Client: The target is a DinB family protein from Macrococcus: MNSIDVLILNMSEVRRRSEIVWKSIDKKYYEFKPDQDALTIYEMIKHVLQSEYMYHEMFIKGGSIEEIPTPYDDIYNSIEELIIVSKKYKDEYKEFIKKLNEDDLTNIKIDRSQDAGYIRTIGDMIERVTFHEAVHLGQLLDYMRTAGIERPRIWD

The starting minibinder is: NDKEVKEEFEKNYSEGKSIEKLAKTLFKKGIISKKEGEKLYKKGKKIADKAVAIYVMYQLENGH

Backbone model:
């Protein structure tokens, strides 16, 4: 198993666990949030998916966020529909990563210096996308505990 | 600051979505052509899409 295979395995397992949790959430809880300034459960899931899509488009553009579409914007109240639409974009993102070789992970740079003051390797940025989803999965599980929502098992 | 960025996003996003809705309404009522409606709709969508991209990237780079 090379480094590309490990990146794909990690992102696939994080999404598998995310989808188990997302699918378990009854529609009556979509608008739950712990305080007025937080994202709701629905907004958080949508944010995770839109963020992955944006990162993928930005990687193709070397760090630019110009003219990035919003494929999830019109999906107002359906986690099921979010998941269905996300499969196409996840597959496209995985195919992009599979075209990289191991040297690309350290040699290709994503330049965010103008907007955010950093330049990072594409390998680091790919791991950032997976980390971001995992952080929000943890936040979502804590939301669910706070709201009294039964949480599925994801530690298999 | 986070509040100012969120308010700027909400303003620009709402403007874009309002233009999208206007395009659909005017076309449905027969006030503008299909071509005029599509042009106006695309203008609104471009504004809304740009607002989302800026805000989501701000969230990701400034404490999401």
């Amino acid at each position: 198993m090379n480094s590309i295979d490990v990146l794909i395995l990690n992102m696939s397992e994080v999404r598998r666990r995310s989808e188990i949790v997302w699918k378990s959430i009854d529609k009556k809880y979509y608008e739950f949030k712990p305080d007025q300034d937080a994202l709701t459960i629905y907004e958080m899931i949508k944010h995770v998916l839109q963020s992955e899509y944006m990162y993928h488009e930005m990687f193709i553009k070397g760090g630019s966020i110009e003219e990035i579409p919003t494929p999830y914007d019109d999906i107002y109240n359906s986690i099921e529909e979010l998941i269905i639409v996300s499969k196409k974009y996840k597959d496209e993102y995985k195919e992009f990563i599979k075209k990289l070789n191991e040297d690309d992970l350290t040699n290709i740079k994503i330049d965010r210096s103008q907007d955010a003051g950093y330049i990072r390797t594409i390998g680091d940025m790919i791991e950032r996308v997976t980390f971001h989803e995992a952080v929000h999965l943890g936040q979502l599980l804590d939301y669910m505990r706070t709201a009294g929502i039964e949480r599925p098992r994801i530690w298999d | 600051n986070d509040k100012e960025v969120k308010e700027e996003f909400e303003k620009n996003y709402s403007e874009g979505k309002s233009i999208e809705k206007l395009a659909k309404t005017l076309f449905k009522k027969g006030i503008i052509s299909k071509k005029e409606g599509e042009k106006l709709y695309k203008k609104g969508k471009k504004i809304a899409d740009k607002a989302v991209a800026i805000y989501v990237m701000y969230q990701l780079e400034n404490g999401h």

Consultant: All structures and binding effects here are computed, and none has been tested experimentally.

Client: The first candidate changes binder alanine 53 to arginine and methionine 57 to alanine. In helix 2, Ala53 grazes target Met54 and Ile65, while Met57 rests against both and Met58. Is this a worse binder?

Consultant: Yes, it is predicted to bind worse, so both replacements are dropped. No reliable pose emerges. Charge beside a hydrophobic patch, lost packing, or both could be responsible.

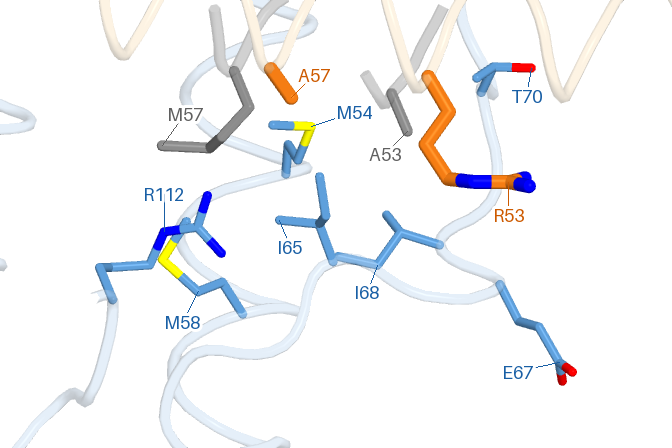
Alanine 53 to arginine and methionine 57 to alanine, with old side chains gray, new ones orange, and target residues, including Met54, Met58 and Ile65, blue. Here and below, any dashes link polar atoms that lie close in one sampled model; some don't hold up in repeat predictions, and the text doesn't count them.

Client: Binder Glu61 forms a salt bridge with target Arg112, touches Ala116 and hydrogen-bonds to Tyr118. Is binding lost with glutamate 61 to glycine?

Consultant: Yes, predicted binding declines, and the pose is uncertain. Glycine removes the interacting side chain and may loosen helix 2.

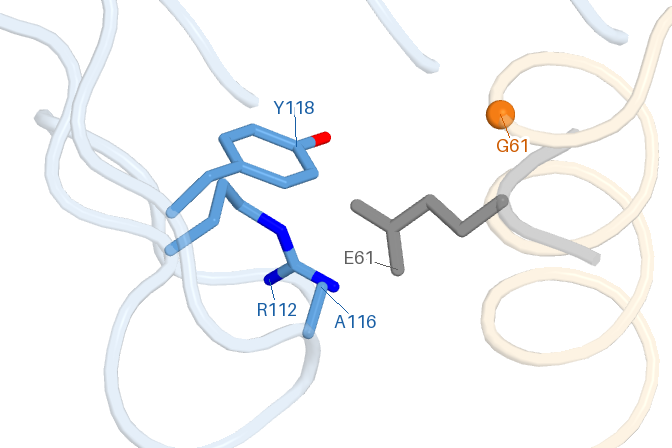
Glutamate 61 to glycine, with target Arg112, Ala116 and Tyr118.

Client: Binder Val56 lies against target Met54. Describe valine 56 to alanine.

Consultant: Decline, as predicted. The binder has no clear placement; alanine is probably too short to cover that methionine.

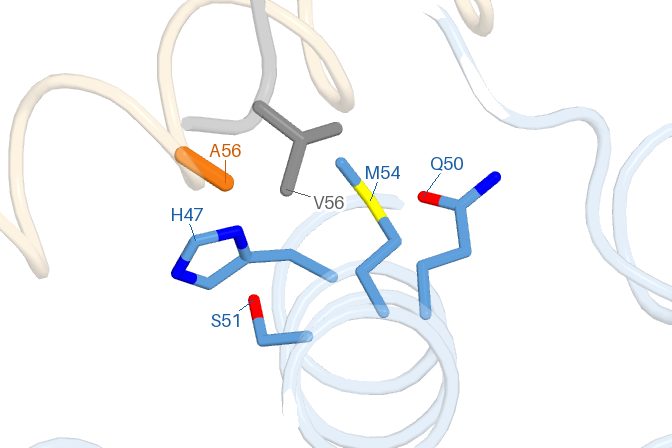
Valine 56 to alanine, with target Ser51 and Met54.

Client: Evaluate aspartate 49 to leucine with glutamine 59 to phenylalanine. Asp49 hydrogen-bonds to target Thr70, and Gln59 meets target His47.

Consultant: Predicted affinity decreases, with no dependable pose. Leucine cannot supply that hydrogen bond, but either hydrophobic replacement could be at fault.

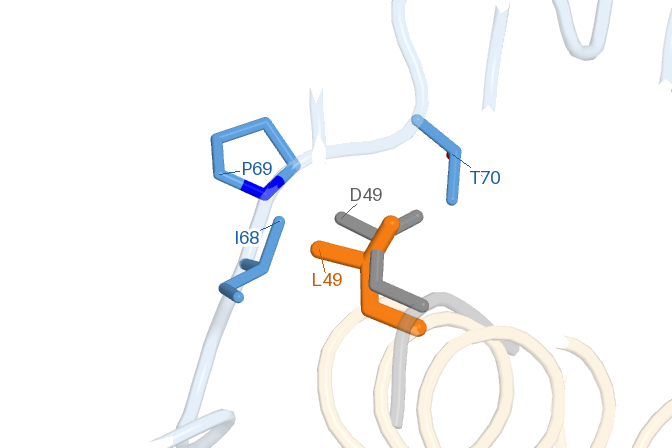
Aspartate 49 to leucine, with target Ile68, Pro69 and Thr70.

Client: Binder Leu60 sits among target His47, Ser51, Tyr55 and His132. Is leucine 60 to arginine, with the lightly engaged alanine 53 to threonine, an upgrade or a downgrade?

Consultant: A predicted downgrade, without a trustworthy pose. Burying arginine's charge may be costly, though threonine could contribute. The starting sequence remains the working design.

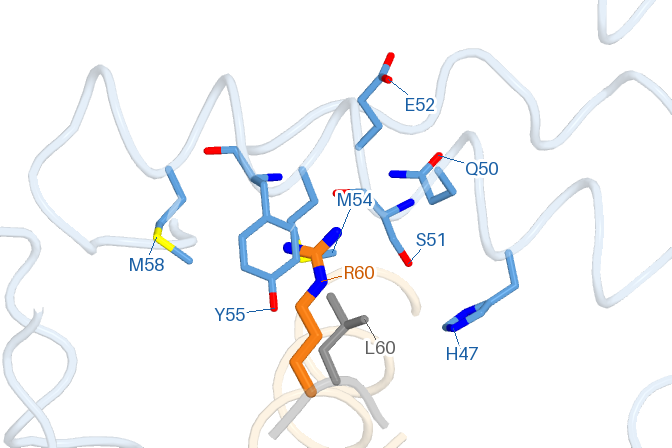
Leucine 60 to arginine, overlaid on the earlier pose, with target His47, Ser51 and Tyr55.

Client: Does alanine 53 to valine alone, where alanine just reaches target Met54 and Ile65, make a worse binder?

Consultant: No, it is predicted to bind better and becomes the working design. Val53 nestles against target Met54, Ile65 and Ile68. This patch seems to suit a compact hydrophobic group; threonine has a similar shape but is polar, and arginine is long and charged.

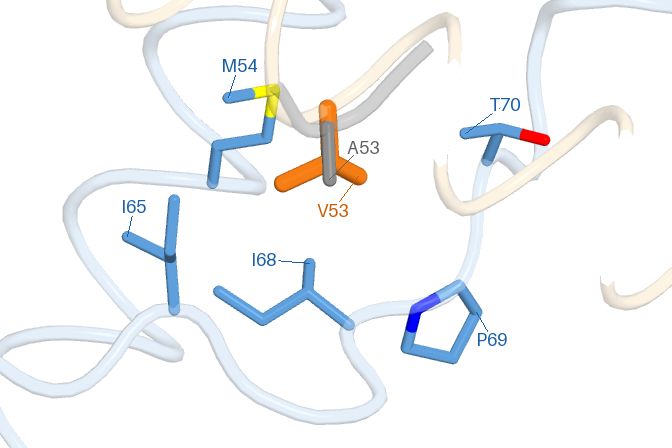
Alanine 53 to valine, with target Met54, Ile65 and Ile68.

Client: Is binding lost with leucine 60 to tryptophan, where leucine contacts target His47, Ser51, Tyr55 and His132?

Consultant: Yes, modelled binding declines, so leucine stays. The pose is unresolved; perhaps the large ring is hard to accommodate in this design.

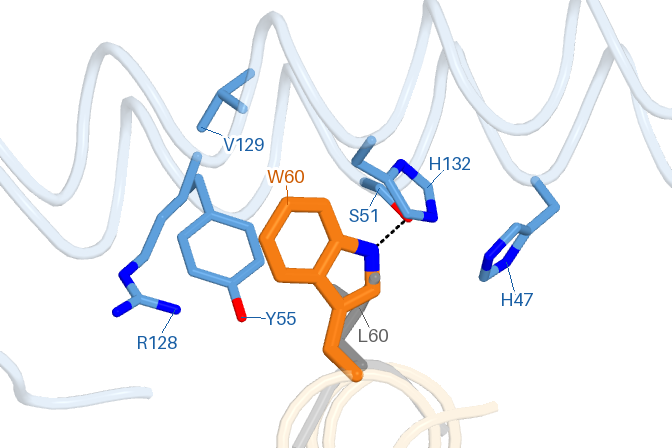
Leucine 60 to tryptophan, with target Ser51, Tyr55 and His132.

Client: Binder Val52 touches target Thr70. What is your a verdict on valine 52 to phenylalanine?

Consultant: Decline, by prediction, so valine stays. Phe52 keeps target Thr70 and reaches Gln50, but binder Tyr13 stops packing against target Asp73. The added bulk may disturb the neighbouring fit.

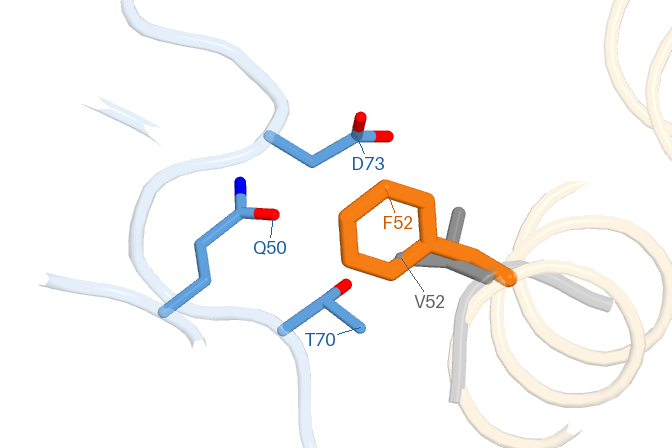
Valine 52 to phenylalanine, with target Gln50, Thr70 and Asp73.

Client: Evaluate tyrosine 13 to arginine with histidine 64 to glutamate. Tyr13, in helix 1, hydrogen-bonds to target Asp73, and the terminal His64 to target His136.

Consultant: Predicted affinity increases, and both enter the working design. Arg13 forms salt bridges with target Asp73 and Asp74 and a hydrogen bond with Tyr76. Glu64 touches target Leu39 and makes backbone hydrogen bonds with His47, His132 and His136. Charge pairing and a better anchored terminus are both plausible, and their contributions cannot be separated.

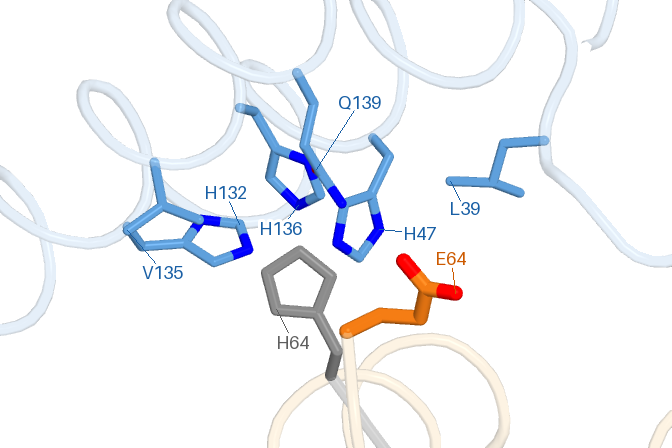
Histidine 64 to glutamate, with target Leu39, His47, His132 and His136.

Client: Is glutamate 61 to tryptophan an upgrade or a downgrade, given glutamate's contacts with target Arg112, Ala116 and Tyr118?

Consultant: A large predicted downgrade, so it is discarded. No convincing pose forms. Tryptophan gives up the negative charge and may crowd the site.

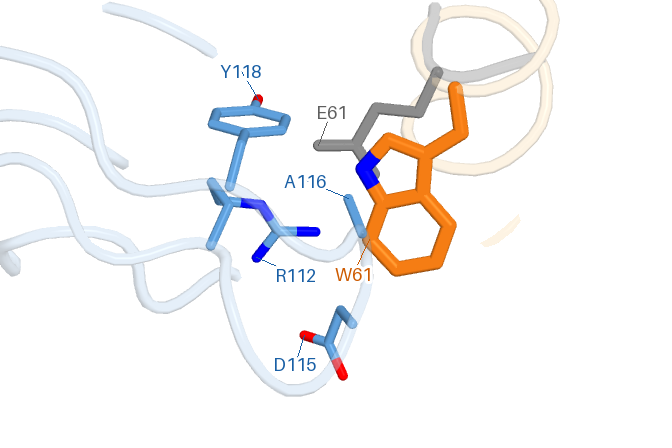
Glutamate 61 to tryptophan, overlaid on the earlier pose, with target Arg112, Ala116 and Tyr118.

Client: Binder Leu60 still meets target His47, Ser51, Tyr55 and His132. Does leucine 60 to tryptophan make the present working design worse?

Consultant: No, it is predicted to bind better and is kept. Trp60 hydrogen-bonds to target Ser51 and lies against Tyr55, Arg128 and His132. Binder Lys46, Asp49 and Met57 gain contacts with target Glu67, Pro69 and Tyr55 respectively, while binder Glu61 loses contacts, including its salt bridge. Only Arg13 and Glu64 distinguish this candidate from the earlier tryptophan one, so they may seat the binder in a way that admits the ring.

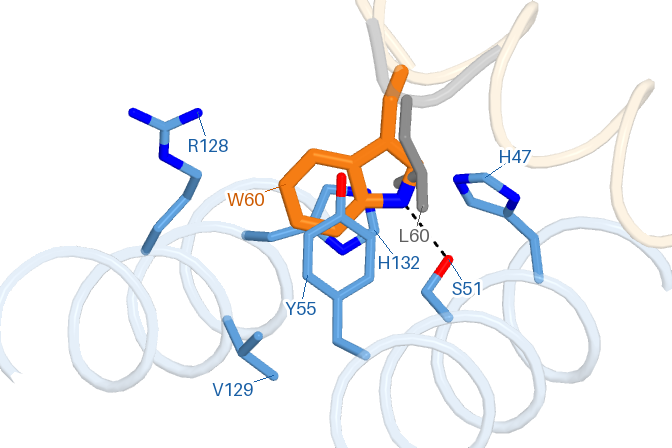
Leucine 60 to tryptophan, with target Ser51, Tyr55, Arg128 and His132.

Client: Binder Gly37, in helix 2, has no lasting target contact. Is binding lost with glycine 37 to alanine?

Consultant: Yes, predicted binding declines sharply, so glycine stays. Ala37 also stays clear of the target, yet binder Lys46 and Asp49 lose their new contacts. Direct contact cannot explain this; the binder's own packing may shift.

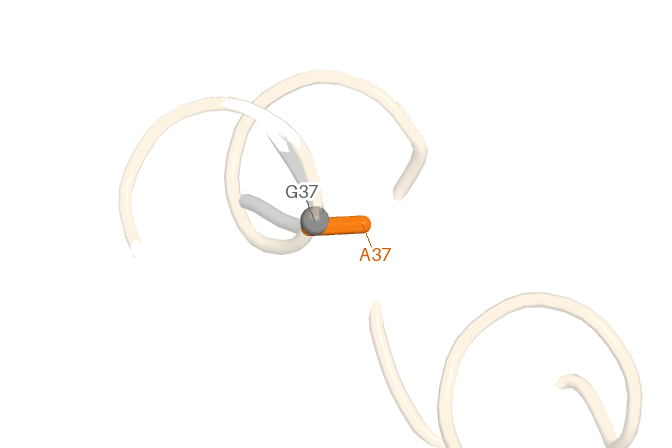
Glycine 37 to alanine, with the old binder overlaid on the new pose and no target residue nearby.

Client: Binder Val56 touches target Ser51 and Met54, and binder Gln59 now hydrogen-bonds to target His47. Sum up valine 56 to threonine with glutamine 59 to asparagine.

Consultant: A steep predicted decline; neither is kept. Thr56 retains valine's partners, but Asn59 only skims target Leu39 and His47. Binder Trp60 gains target Val129, while binder Glu64 loses packing against target His136. The shorter amide, a hydroxyl beside methionine, or both may hurt.

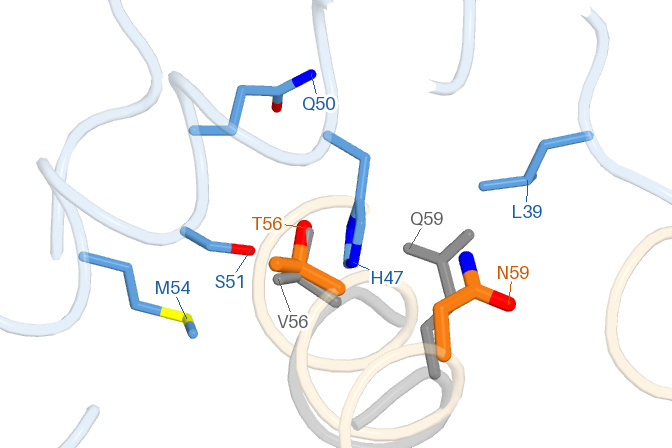
Valine 56 to threonine and glutamine 59 to asparagine, with target His47, Ser51 and Met54.

Client: Evaluate arginine 13 to leucine, where arginine pairs with target Asp73.

Consultant: Predicted affinity decreases greatly, so arginine stays. The placement becomes uncertain, probably because leucine offers this acidic patch neither arginine's charge nor tyrosine's hydrogen bond.

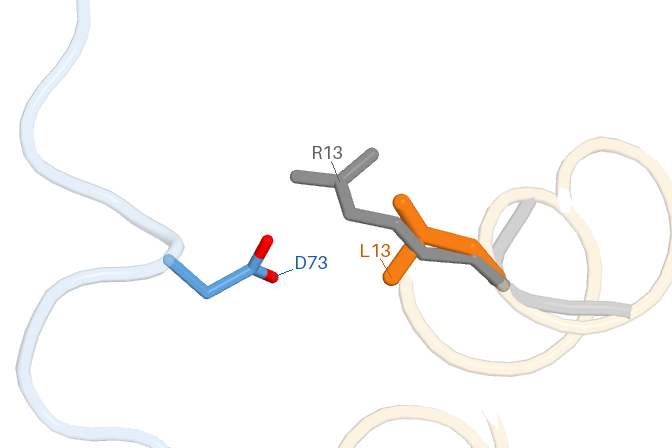
Arginine 13 to leucine, overlaid on the earlier pose, with target Asp73.

Client: Is valine 52 to aspartate with tryptophan 60 to tyrosine an upgrade or a downgrade? The valine touches target Thr70 and Asp73; the tryptophan meets target Ser51, Tyr55, Arg128 and His132.

Consultant: A large predicted downgrade with no reliable pose, so both are dropped. Aspartate may repel target Asp73, and tyrosine may fill tryptophan's site poorly.

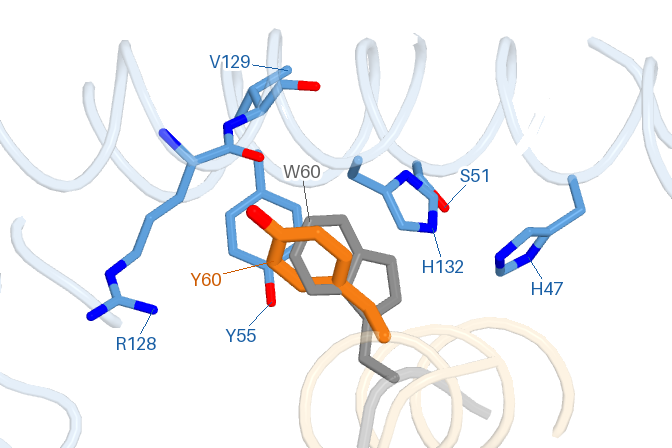
Tryptophan 60 to tyrosine, with target Ser51, Tyr55 and His132.

Client: Is the binder worse after isoleucine 31 to lysine and methionine 57 to alanine? Ile31, in a loop, has no persistent target contact; Met57 meets target Met54, Tyr55, Met58 and Ile65.

Consultant: No, it is predicted to bind better, and both join the working design. Lys31 has no stable target partner, and Ala57 only brushes target Met54, Ile65 and Arg112. Binder Trp60 trades target Arg128 and His132 for Met54. The contacts do not clearly explain the gain: alanine may make room for tryptophan, or lysine may suit the loop.

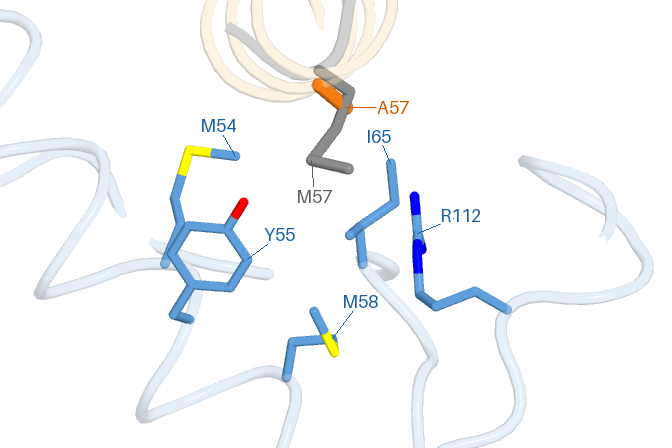
Methionine 57 to alanine, with target Met54, Tyr55, Met58 and Ile65.

Client: Binder Glu61 again touches target Ala116 and hydrogen-bonds to Tyr118. Is binding lost with glutamate 61 to aspartate?

Consultant: No, predicted binding is about preserved, and the working design keeps glutamate. Asp61 only grazes target Ala116. Given the glycine and tryptophan results, an acidic group may matter more than that hydrogen bond.

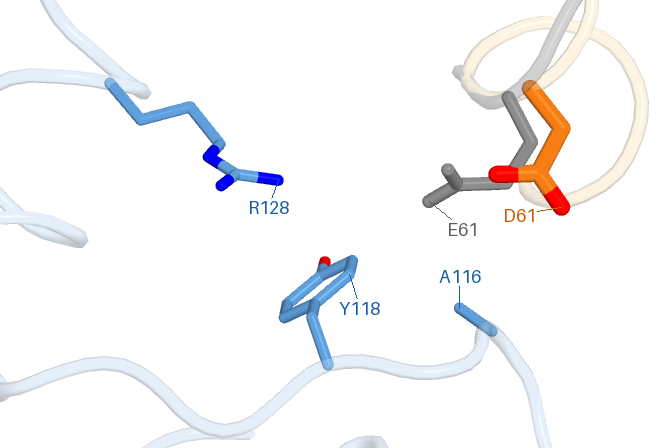
Glutamate 61 to aspartate, with target Ala116, Tyr118 and Arg128.

Client: Binder Lys42, in helix 2, makes no sustained target contact. What effect has lysine 42 to glutamate?

Consultant: None, or nearly so, in the prediction, and lysine stays. Glu42 also lacks a target partner, which probably explains why reversing the charge is tolerated.

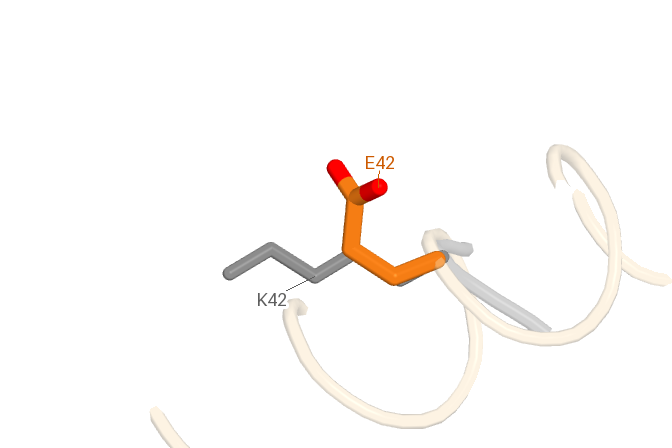
Lysine 42 to glutamate, with no target residue nearby.

Client: Which design is best overall?

Consultant: The one carrying Arg13, Lys31, Val53, Ala57, Trp60 and Glu64. It is predicted to bind far better than the start, with a confidently modelled interface: NDKEVKEEFEKNRSEGKSIEKLAKTLFKKGKISKKEGEKLYKKGKKIADKAVVIYVAYQWENGE

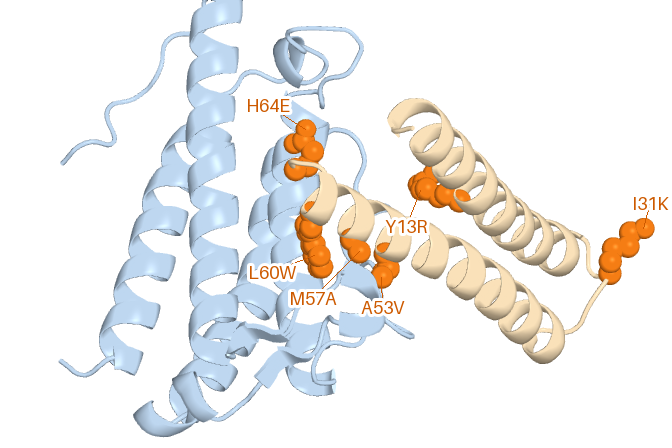
The final complex, with the target pale blue, the binder pale orange, and side chains that differ from the start as orange spheres.

Client: What does this target want from a binder?

Consultant: The predictions favor positive side chains at binder positions 13 and 17, facing target Asp73 and Asp74. Along helix 2 they favor compact valines: at 52 against target Thr70, and at 53 and 56 around target Met54. Tryptophan at 60 suits target Ser51 and Tyr55, though its benefit appears only with binder Arg13 and Glu64 present.

Polar contacts complete the interface: binder Asp49 with target Thr70, binder Gln59 with target His47, an acid at binder position 61 near target Ala116, and binder Glu64 at the target's histidine cluster.

The predictions discourage leucine at 13, alanine at 37 or 56, phenylalanine at 52, and glycine or tryptophan at 61. Less certainly, since these come from paired replacements, they also argue against charge at 52, 53 or 60, hydrophobic groups at 49 and 59, and a shorter amide at 59.